# Designing a minibinder for a bacterial chitooligosaccharide deacetylase

Our target was a bacterial chitooligosaccharide deacetylase, with this sequence: MGRITLTFDNGPEPEMTSLVLDVLRKQAVQATFFVIGRNLERPGARAVVERARAEGHWIGNHSFTHRISLGNAPTDSFFDDEVSRTFDALGDLAHPDRLFRPFCNAGLIDHQLFRKADIRKMSDAKITCVLFNSVPRDWEHADAWVNRALSELTTKPWTTIVLHDIYGYPDGVDVRSMLQLDRFMSLAKEQGHEFLQEFSPDCVPIRRGDICFDIQSLAN

The starting minibinder, 64 residues long, was: MKKLRFKTREGFKEFELDENVFDELVYLAERIYDKENADKLFEVAEENGVSEDELDRIIDMVNV

Predicted starting complex, target first:
Amino acid sequence: MGRITLTFDNGPEPEMTSLVLDVLRKQAVQATFFVIGRNLERPGARAVVERARAEGHWIGNHSFTHRISLGNAPTDSFFDDEVSRTFDALGDLAHPDRLFRPFCNAGLIDHQLFRKADIRKMSDAKITCVLFNSVPRDWEHADAWVNRALSELTTKPWTTIVLHDIYGYPDGVDVRSMLQLDRFMSLAKEQGHEFLQEFSPDCVPIRRGDICFDIQSLAN
Amino acid sequence: MKKLRFKTREGFKEFELDENVFDELVYLAERIYDKENADKLFEVAEENGVSEDELDRIIDMVNV
């Protein structure tokens, strides 16, 4: 029995994000969506993010392009081009604590996440950096992620899980992993777990610009 | 052969990729942090007719 914080990366995708929102409303759970700034240009994208905000979910920043980590920045302006630009595109949709989840290469939390200068930039910009402690790989198999996620809930008192409100790539079939979200949430509740919106402290190295614990290992 | 179906800016697209090509794209996308792998990723995608939208989806699929 523990606490679960739901987070969704790499959206918005209007159909998939709407499906997730419908499940969250049914389950009476609020979550956080870390949005790729480029995706806001999709038809219907802003409207679904507006719906998410109106239904009490938090909206965060997941870089503008989601192609290269800040730690591997090709230019000096990369932080502005990826992070600042996305906050500008989100405007008032973004949570006031300026929630940001960096591009994490294949779910790795290591020295490639940031350059050392990015830590100062996040601090100066009053950014809340939100990481994760569970990645069930919901993109690999339509329903196998559910058992992996449930298993990981038993290993820690507070799980900040990363799921994705985008399409998956099944073997020869377009299968939407989020069709299993309602089943996951129901099973987790039956096992005595509690859903909440706040993040586990071990996943928030920077809160509103204040460094909460040493993150030098996450920077080049 | 793998059949891939996903929503793009232009609607639903479906295409077939050689399984080895798909596996290579996934392998390279998981290692996009390395410039040589990133360059190879875009090269392999272009050689096999994978659009920018389709490649963005593969990158998004395997990176958090």
């Amino acid at each position: 029995m523990g606490r679960i914080t739901l987070t969704f990366d790499n959206g918005p995708e209007p159909e998939m994000t709407s499906l997730v929102l419908d499940v969250l409303r049914k389950q009476a759970v609020q979550a956080t969506f870390f949005v790729i700034g480029r995706n806001l240009e999709r038809p219907g994208a802003r409207a679904v993010v507006e719906r998410a905000r109106a239904e009490g979910h938090w909206i965060g920043n997941h870089s503008f392009t989601h192609r290269i980590s800040l730690g591997n920045a090709p230019t000096d302006s990369f932080f502005d081009d990826e992070v600042s630009r996305t906050f500008d595109a989100l405007g008032d949709l973004a949570h006031p604590d300026r929630l940001f989840r960096p591009f994490c290469n294949a779910g790795l939390i290591d020295h490639q996440l940031f350059r050392k200068a990015d830590i100062r930039k996040m601090s100066d910009a009053k950014i809340t950096c939100v990481l994760f402690n569970s990645v069930p790989r919901d993109w690999e198999h339509a329903d196998a992620w559910v058992n992996r996620a449930l298993s990981e809930l038993t290993t820690k008192p507070w799980t900040t899980i990363v799921l994705h409100d985008i399409y998956g790539y099944p073997d020869g079939v377009d299968v939407r992993s989020m069709l299993q979200l309602d089943r996951f949430m129901s099973l987790a509740k039956e096992q005595g777990h509690e859903f909440l919106q706040e993040f586990s402290p071990d996943c928030v190295p920077i809160r509103r610009g204040d460094i909460c614990f040493d993150i030098q290992s996450l920077a080049n | 052969m793998k059949k891939l179906r996903f929503k793009t800016r232009e609607g639903f697209k479906e295409f077939e990729l050689d399984e080895n090509v798909f596996d290579e794209l996934v392998y390279l996308a998981e290692r996009i942090y390395d410039k040589e792998n990133a360059d190879k990723l875009f090269e392999v995608a272009e050689e096999n007719g994978v659009s920018e939208d389709e490649l963005d989806r593969i990158i998004d699929m395997v990176n958090v």

The site consisted mostly of target loops. It offered positive charge at R38 and R67, a stretch from F103 to L108, a largely hydrophobic patch around F132, W139 and V162, and the tyrosines Y167 and Y169. Every structure here was predicted, and every verdict on binding came from scoring those modelled interfaces, with nothing measured. Each trial was compared with the best design so far, the reference.

## The C-terminal end and the target's arginines

Trial 1 combined K3->R, L4->V and V64->S. Binder K3 only grazed target P170, and L4 had no lasting contact. V64, the last residue, made a backbone hydrogen bond with target C104 and packed against C104, G107, F132 and V162. Predicted affinity was lower, and no reliable pose emerged. Putting polar serine into that hydrophobic patch was a plausible cause, although three things changed at once.

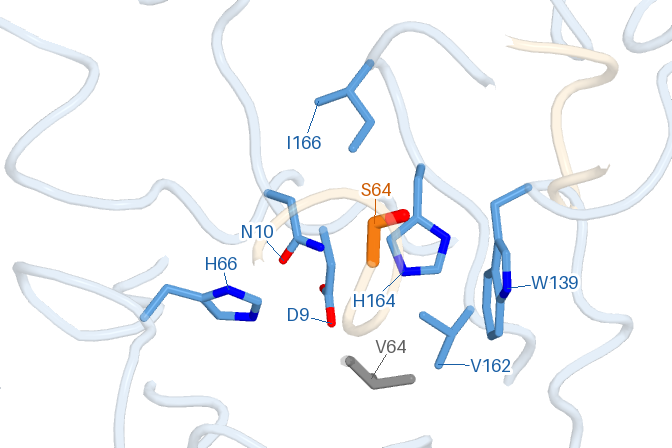
V64->S laid onto the earlier pose near target H66, W139 and V162, with the old side chain gray, the new one orange and the target blue. Here and below, any dashes link polar atoms that lie close in one sampled model; a bond that most other predictions lack is treated as absent in the text.

Trial 2 made R9->E, in a binder loop that brushed target R38 and R42. The prediction hardly moved, so the reference stayed. The glutamate rested against target P43, and the position was probably too peripheral for a charge reversal to matter.

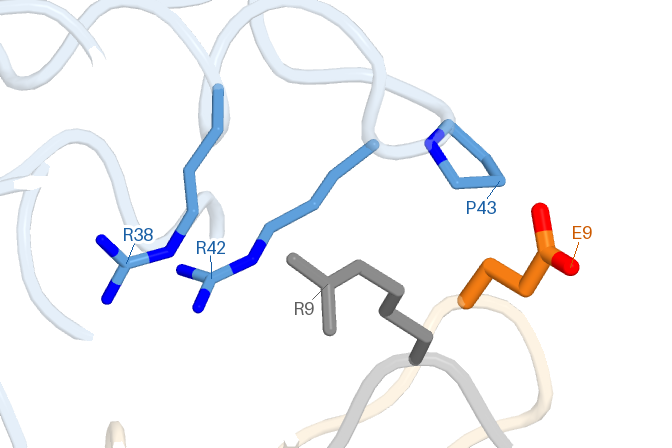
R9->E with target R38, R42 and P43.

Trial 3 made D56->E in helix 3, where the aspartate formed salt bridges with target R38 and R67. It came out behind in the prediction and could not be placed with confidence. The charge was unchanged, which suggested that bridging both arginines depended on aspartate's shorter reach.

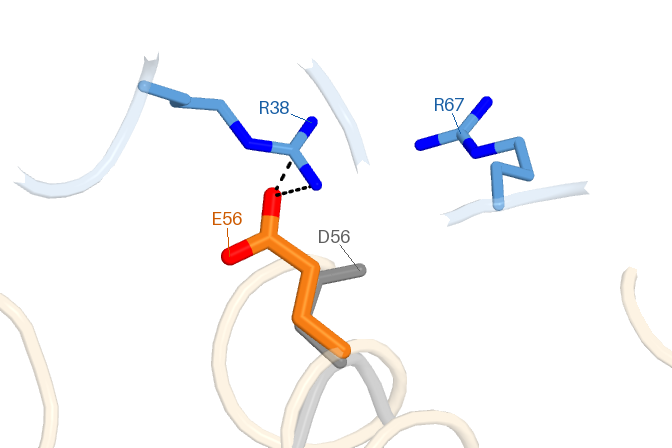
D56->E with target R38 and R67.

In trial 4, A38->M replaced an alanine in binder helix 2 that had no steady partner on the target. The modelled interface improved, and this became the reference. Methionine packed against target I68, so its longer, flexible side chain had apparently reached hydrophobic surface that alanine could not.

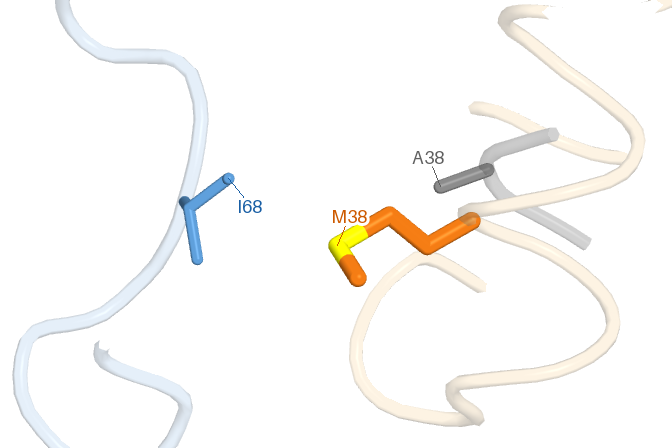
A38->M with target I68.

Trial 5 brought together R9->H, D56->Q and V64->R. Binder R9 now lay against target R38 and R42, D56 held its two salt bridges, and V64 also reached target H66 and W139. Predicted affinity was far lower, with no trustworthy pose. Glutamine removed the charge facing the arginines, and arginine brought bulk and charge to the hydrophobic patch. Either could have been enough.

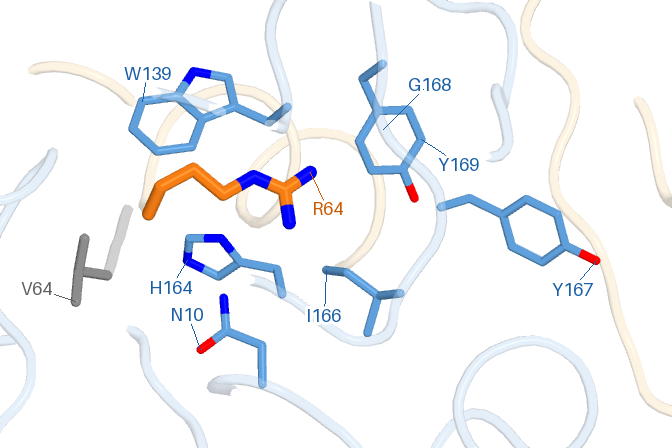
V64->R with target W139, H164 and I166.

## Around the loop between helices 1 and 2

Trial 6 made K35->Q in helix 2, at a lysine with no consistent target contact. This was predicted to be harmful. Glutamine found no partner either, while binder I32 lost its hold on target N105 and Y33 left target S69. The effect seemed indirect, and the contacts at position 35 did not explain it.

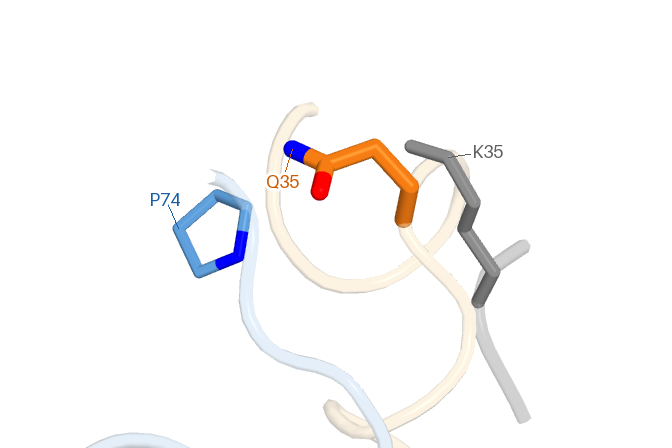
K35->Q with target P74.

Trial 7 made Y33->F. The binder's tyrosine had packed against target S69, C104, N105, L108 and Q112, bonding to N72 and N105 through its backbone and to N105 and L108 through its side chain. The replacement was predicted to be harmless, but with no gain it was not kept. Phenylalanine retained the backbone bonds and much of the packing, adding target F103 and L113. The hydroxyl therefore looked dispensable.

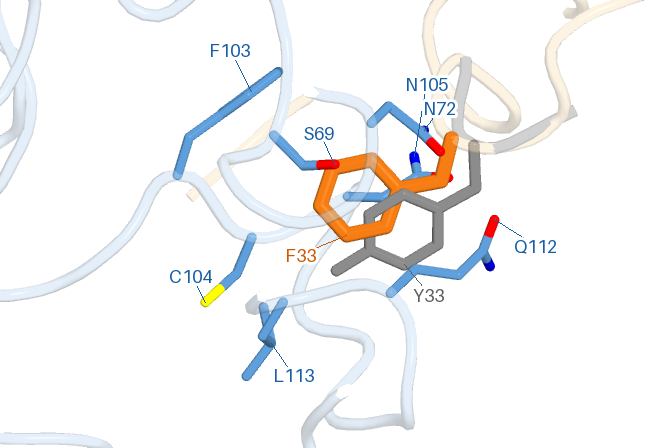
Y33->F with target N72, F103, N105 and Q112.

Next door, trial 8 made I32->V, where the isoleucine touched target F103 and N105 and made a backbone hydrogen bond to N105. The modelled interface deteriorated. Valine kept only F103, and binder Y33 lost hydrogen bonds to target N72 and N105. That one extra carbon may have helped seat the whole loop.

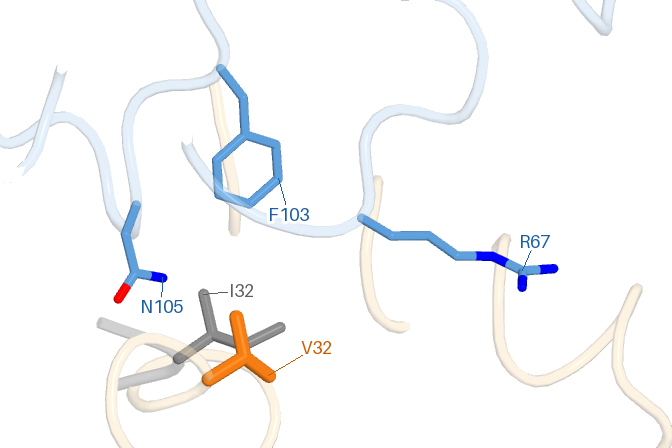
I32->V with target F103 and N105.

## Helix 1, strand 1 and the tail

Trial 9 made V26->E in helix 1, at a position without regular target contact. The design came out far behind in the prediction and had no dependable pose. No lost contact of the valine accounted for this, though a negative charge may have been unwelcome near the target's acidic E140 and D171.

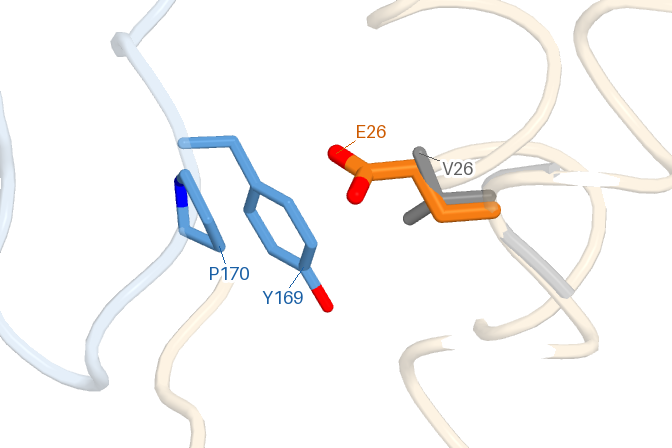
V26->E with target Y169 and P170.

Trial 10 combined D56->Y, N63->G and V64->T. Binder D56 had bridged the two target arginines, V64 had filled the hydrophobic patch, and N63 had hydrogen-bonded to target N10, N105 and A106 while packing on F103. Predicted affinity fell steeply, and the pose became uncertain. The salt bridges, the asparagine's side-chain bonds and a fully nonpolar tip were all given up together, so the blame could not be divided.

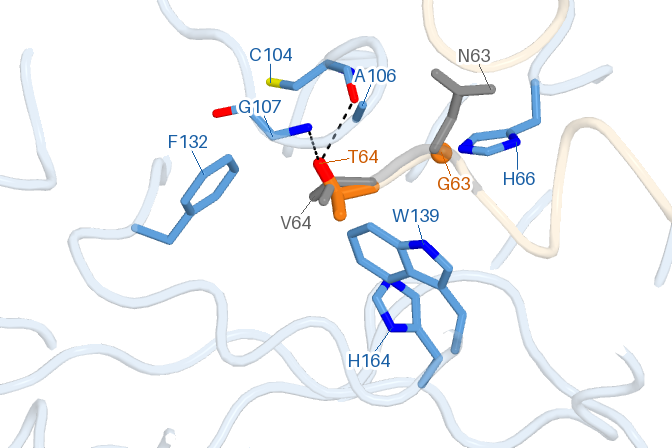
V64->T and N63->G with target C104, A106, F132 and W139.

Trial 11 made V26->R, again at the helix 1 valine with no steady contact. Predicted affinity was about the same, and the reference stood. Arginine lay against target Y169, binder K2 gained a salt bridge with target D171, and V64 lost its packing on target C104. Since one charged residue was tolerated here, glutamate's problem was probably the sign of its charge.

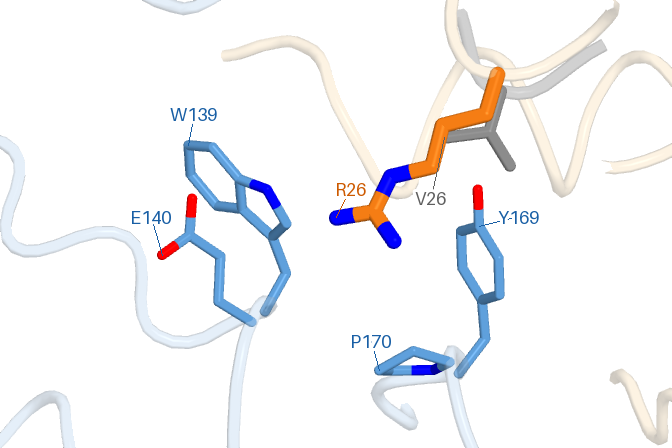
V26->R with target E140, Y169 and P170.

Trial 12 made K7->F in strand 1, where the lysine leaned on target Y167. It came out far ahead in the prediction and became the reference. Phenylalanine packed against target E13, P14 and R42, with a backbone hydrogen bond to R42. Elsewhere, binder E30 gained a salt bridge with target R137, and R9 moved away from the like charge of target R38. The new ring packing and the better charge pairing probably both contributed.

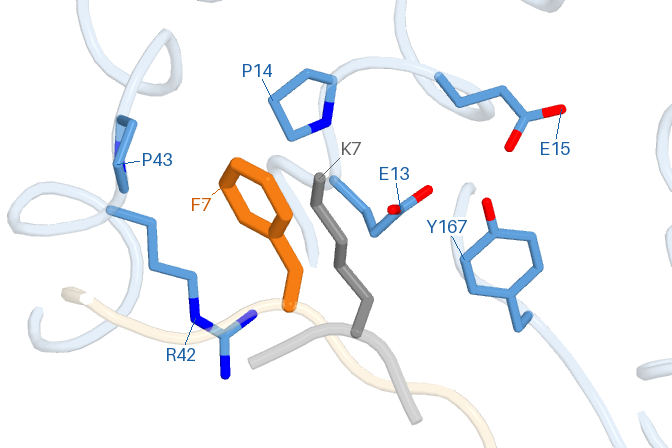
K7->F with target E13, P14, R42 and Y167.

Trial 13 combined L4->E, R9->F and I59->L. Binder L4 now touched target P170, R9 formed a salt bridge with target E41, and I59 packed on target F103. The modelled interface deteriorated sharply. Neither E4 nor F9 kept a steady contact, L59 touched target R67 instead, and F7 lost target P14 and R42. The strand seemed to have loosened its grip, though no single replacement could be blamed.

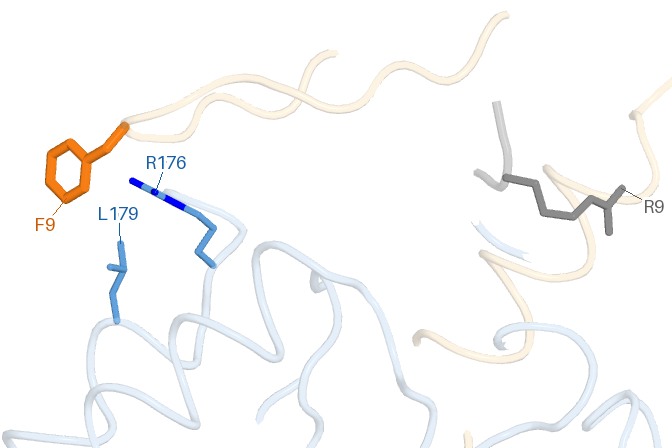
R9->F, with the old binder laid onto the new pose, near target R176 and L179.

## The binder's loops and tail

Trial 14 combined F7->K, V21->P and Y33->T. Binder F7 had packed on target E13, P14 and R42, V21 sat in a loop with no stable contact, and Y33 had engaged target S69, N72, N105, L108 and Q112. Predicted affinity was much higher, and all three replacements entered the reference.

The pose shifted. K7 and P21 made no steady contacts, and T33 kept just the backbone bond to target N72. Binder R9 now hydrogen-bonded to target N105 and packed on L108, while E30 touched target A106. Perhaps the smaller threonine made room for this arrangement, or proline stiffened its loop, but neither was tested alone. The benefit of F7 had apparently belonged to the earlier pose.

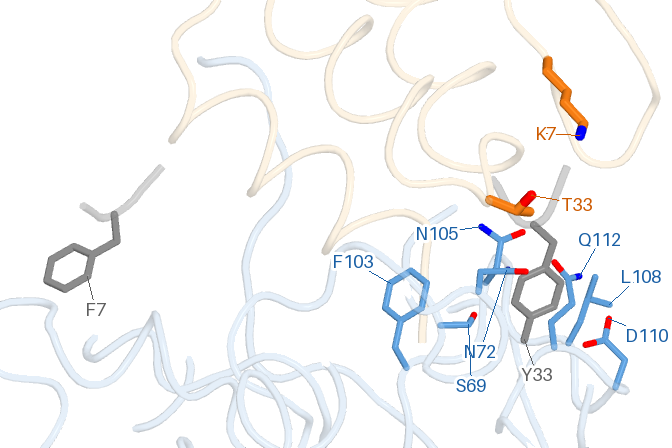
Y33->T and F7->K with target N72, N105, L108 and Q112.

Trial 15 made R9->Y, R57->L and V64->E. Binder R9 had held target N105 and L108, R57 had packed on target Y167 and Y169 and bonded to the G168 backbone, and V64 had occupied its usual patch. The set was predicted to be very harmful, and no convincing pose was found. Burying a carboxylate is usually costly, but losing either arginine could also have mattered.

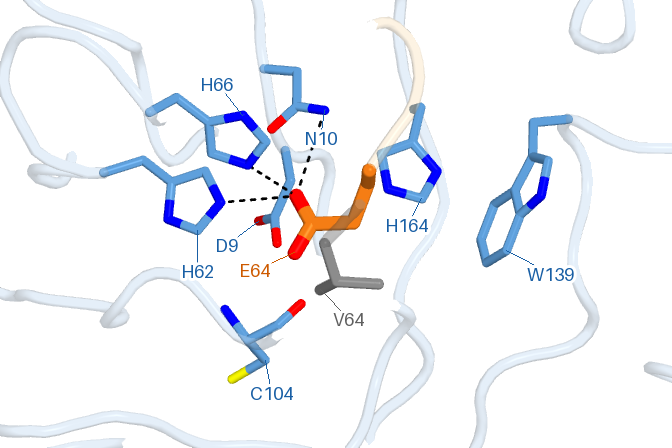
V64->E with target D9, H66, C104 and W139.

Trial 16 made D34->W, N63->I and V64->Y. Binder D34 barely reached target I68, whereas N63 bonded to target N10, N105 and A106, and V64 sat among target C104, F132, W139 and V162. This design came out far behind in the prediction, without a reliable placement. Isoleucine cannot make asparagine's side-chain bonds, and tyrosine may have been too large, though the effects were not separated.

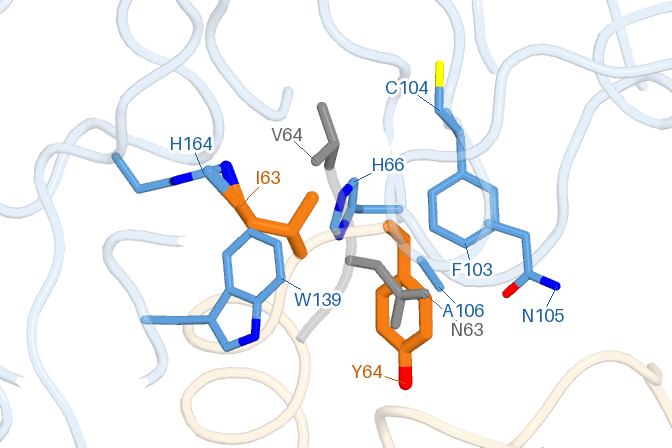
V64->Y and N63->I with target F103, N105, A106 and W139.

## The interface as a whole

The best design was that of trial 14, far ahead of the start in the prediction and with a confidently modelled interface. It carried V21->P, Y33->T and A38->M, with position 7 back at lysine.

Its sequence was: MKKLRFKTREGFKEFELDENPFDELVYLAERITDKENMDKLFEVAEENGVSEDELDRIIDMVNV

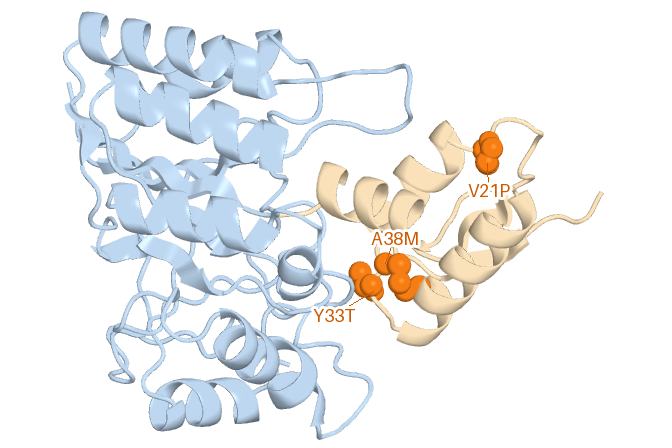
The final complex, with the target pale blue, the binder pale orange and side chains that differ from the start as orange spheres.

So what did the predictions favor? First came acidic side chains on helix 3 facing the target's arginines: E52 for R67, D60 for R38, and D56 for both, where even glutamate fell behind. Next came the tail, with N63 hydrogen-bonding to target N105 and A106, and a compact, nonpolar V64 against target F132, W139 and V162. Every trial that changed V64 lost its pose, although each changed other residues too.

Around this core, the predictions favored a long hydrophobic side chain at binder position 38 for target I68. In the final pose, binder R57 lay along target Y167 and Y169, E30 paired with target R137, and R9 bonded to target N105. Position 33 needed no aromatic ring there, and its backbone held target N72. The changes to avoid, judged on the earlier pose, were glutamate at binder position 26 or 56, valine at 32 and glutamine at 35.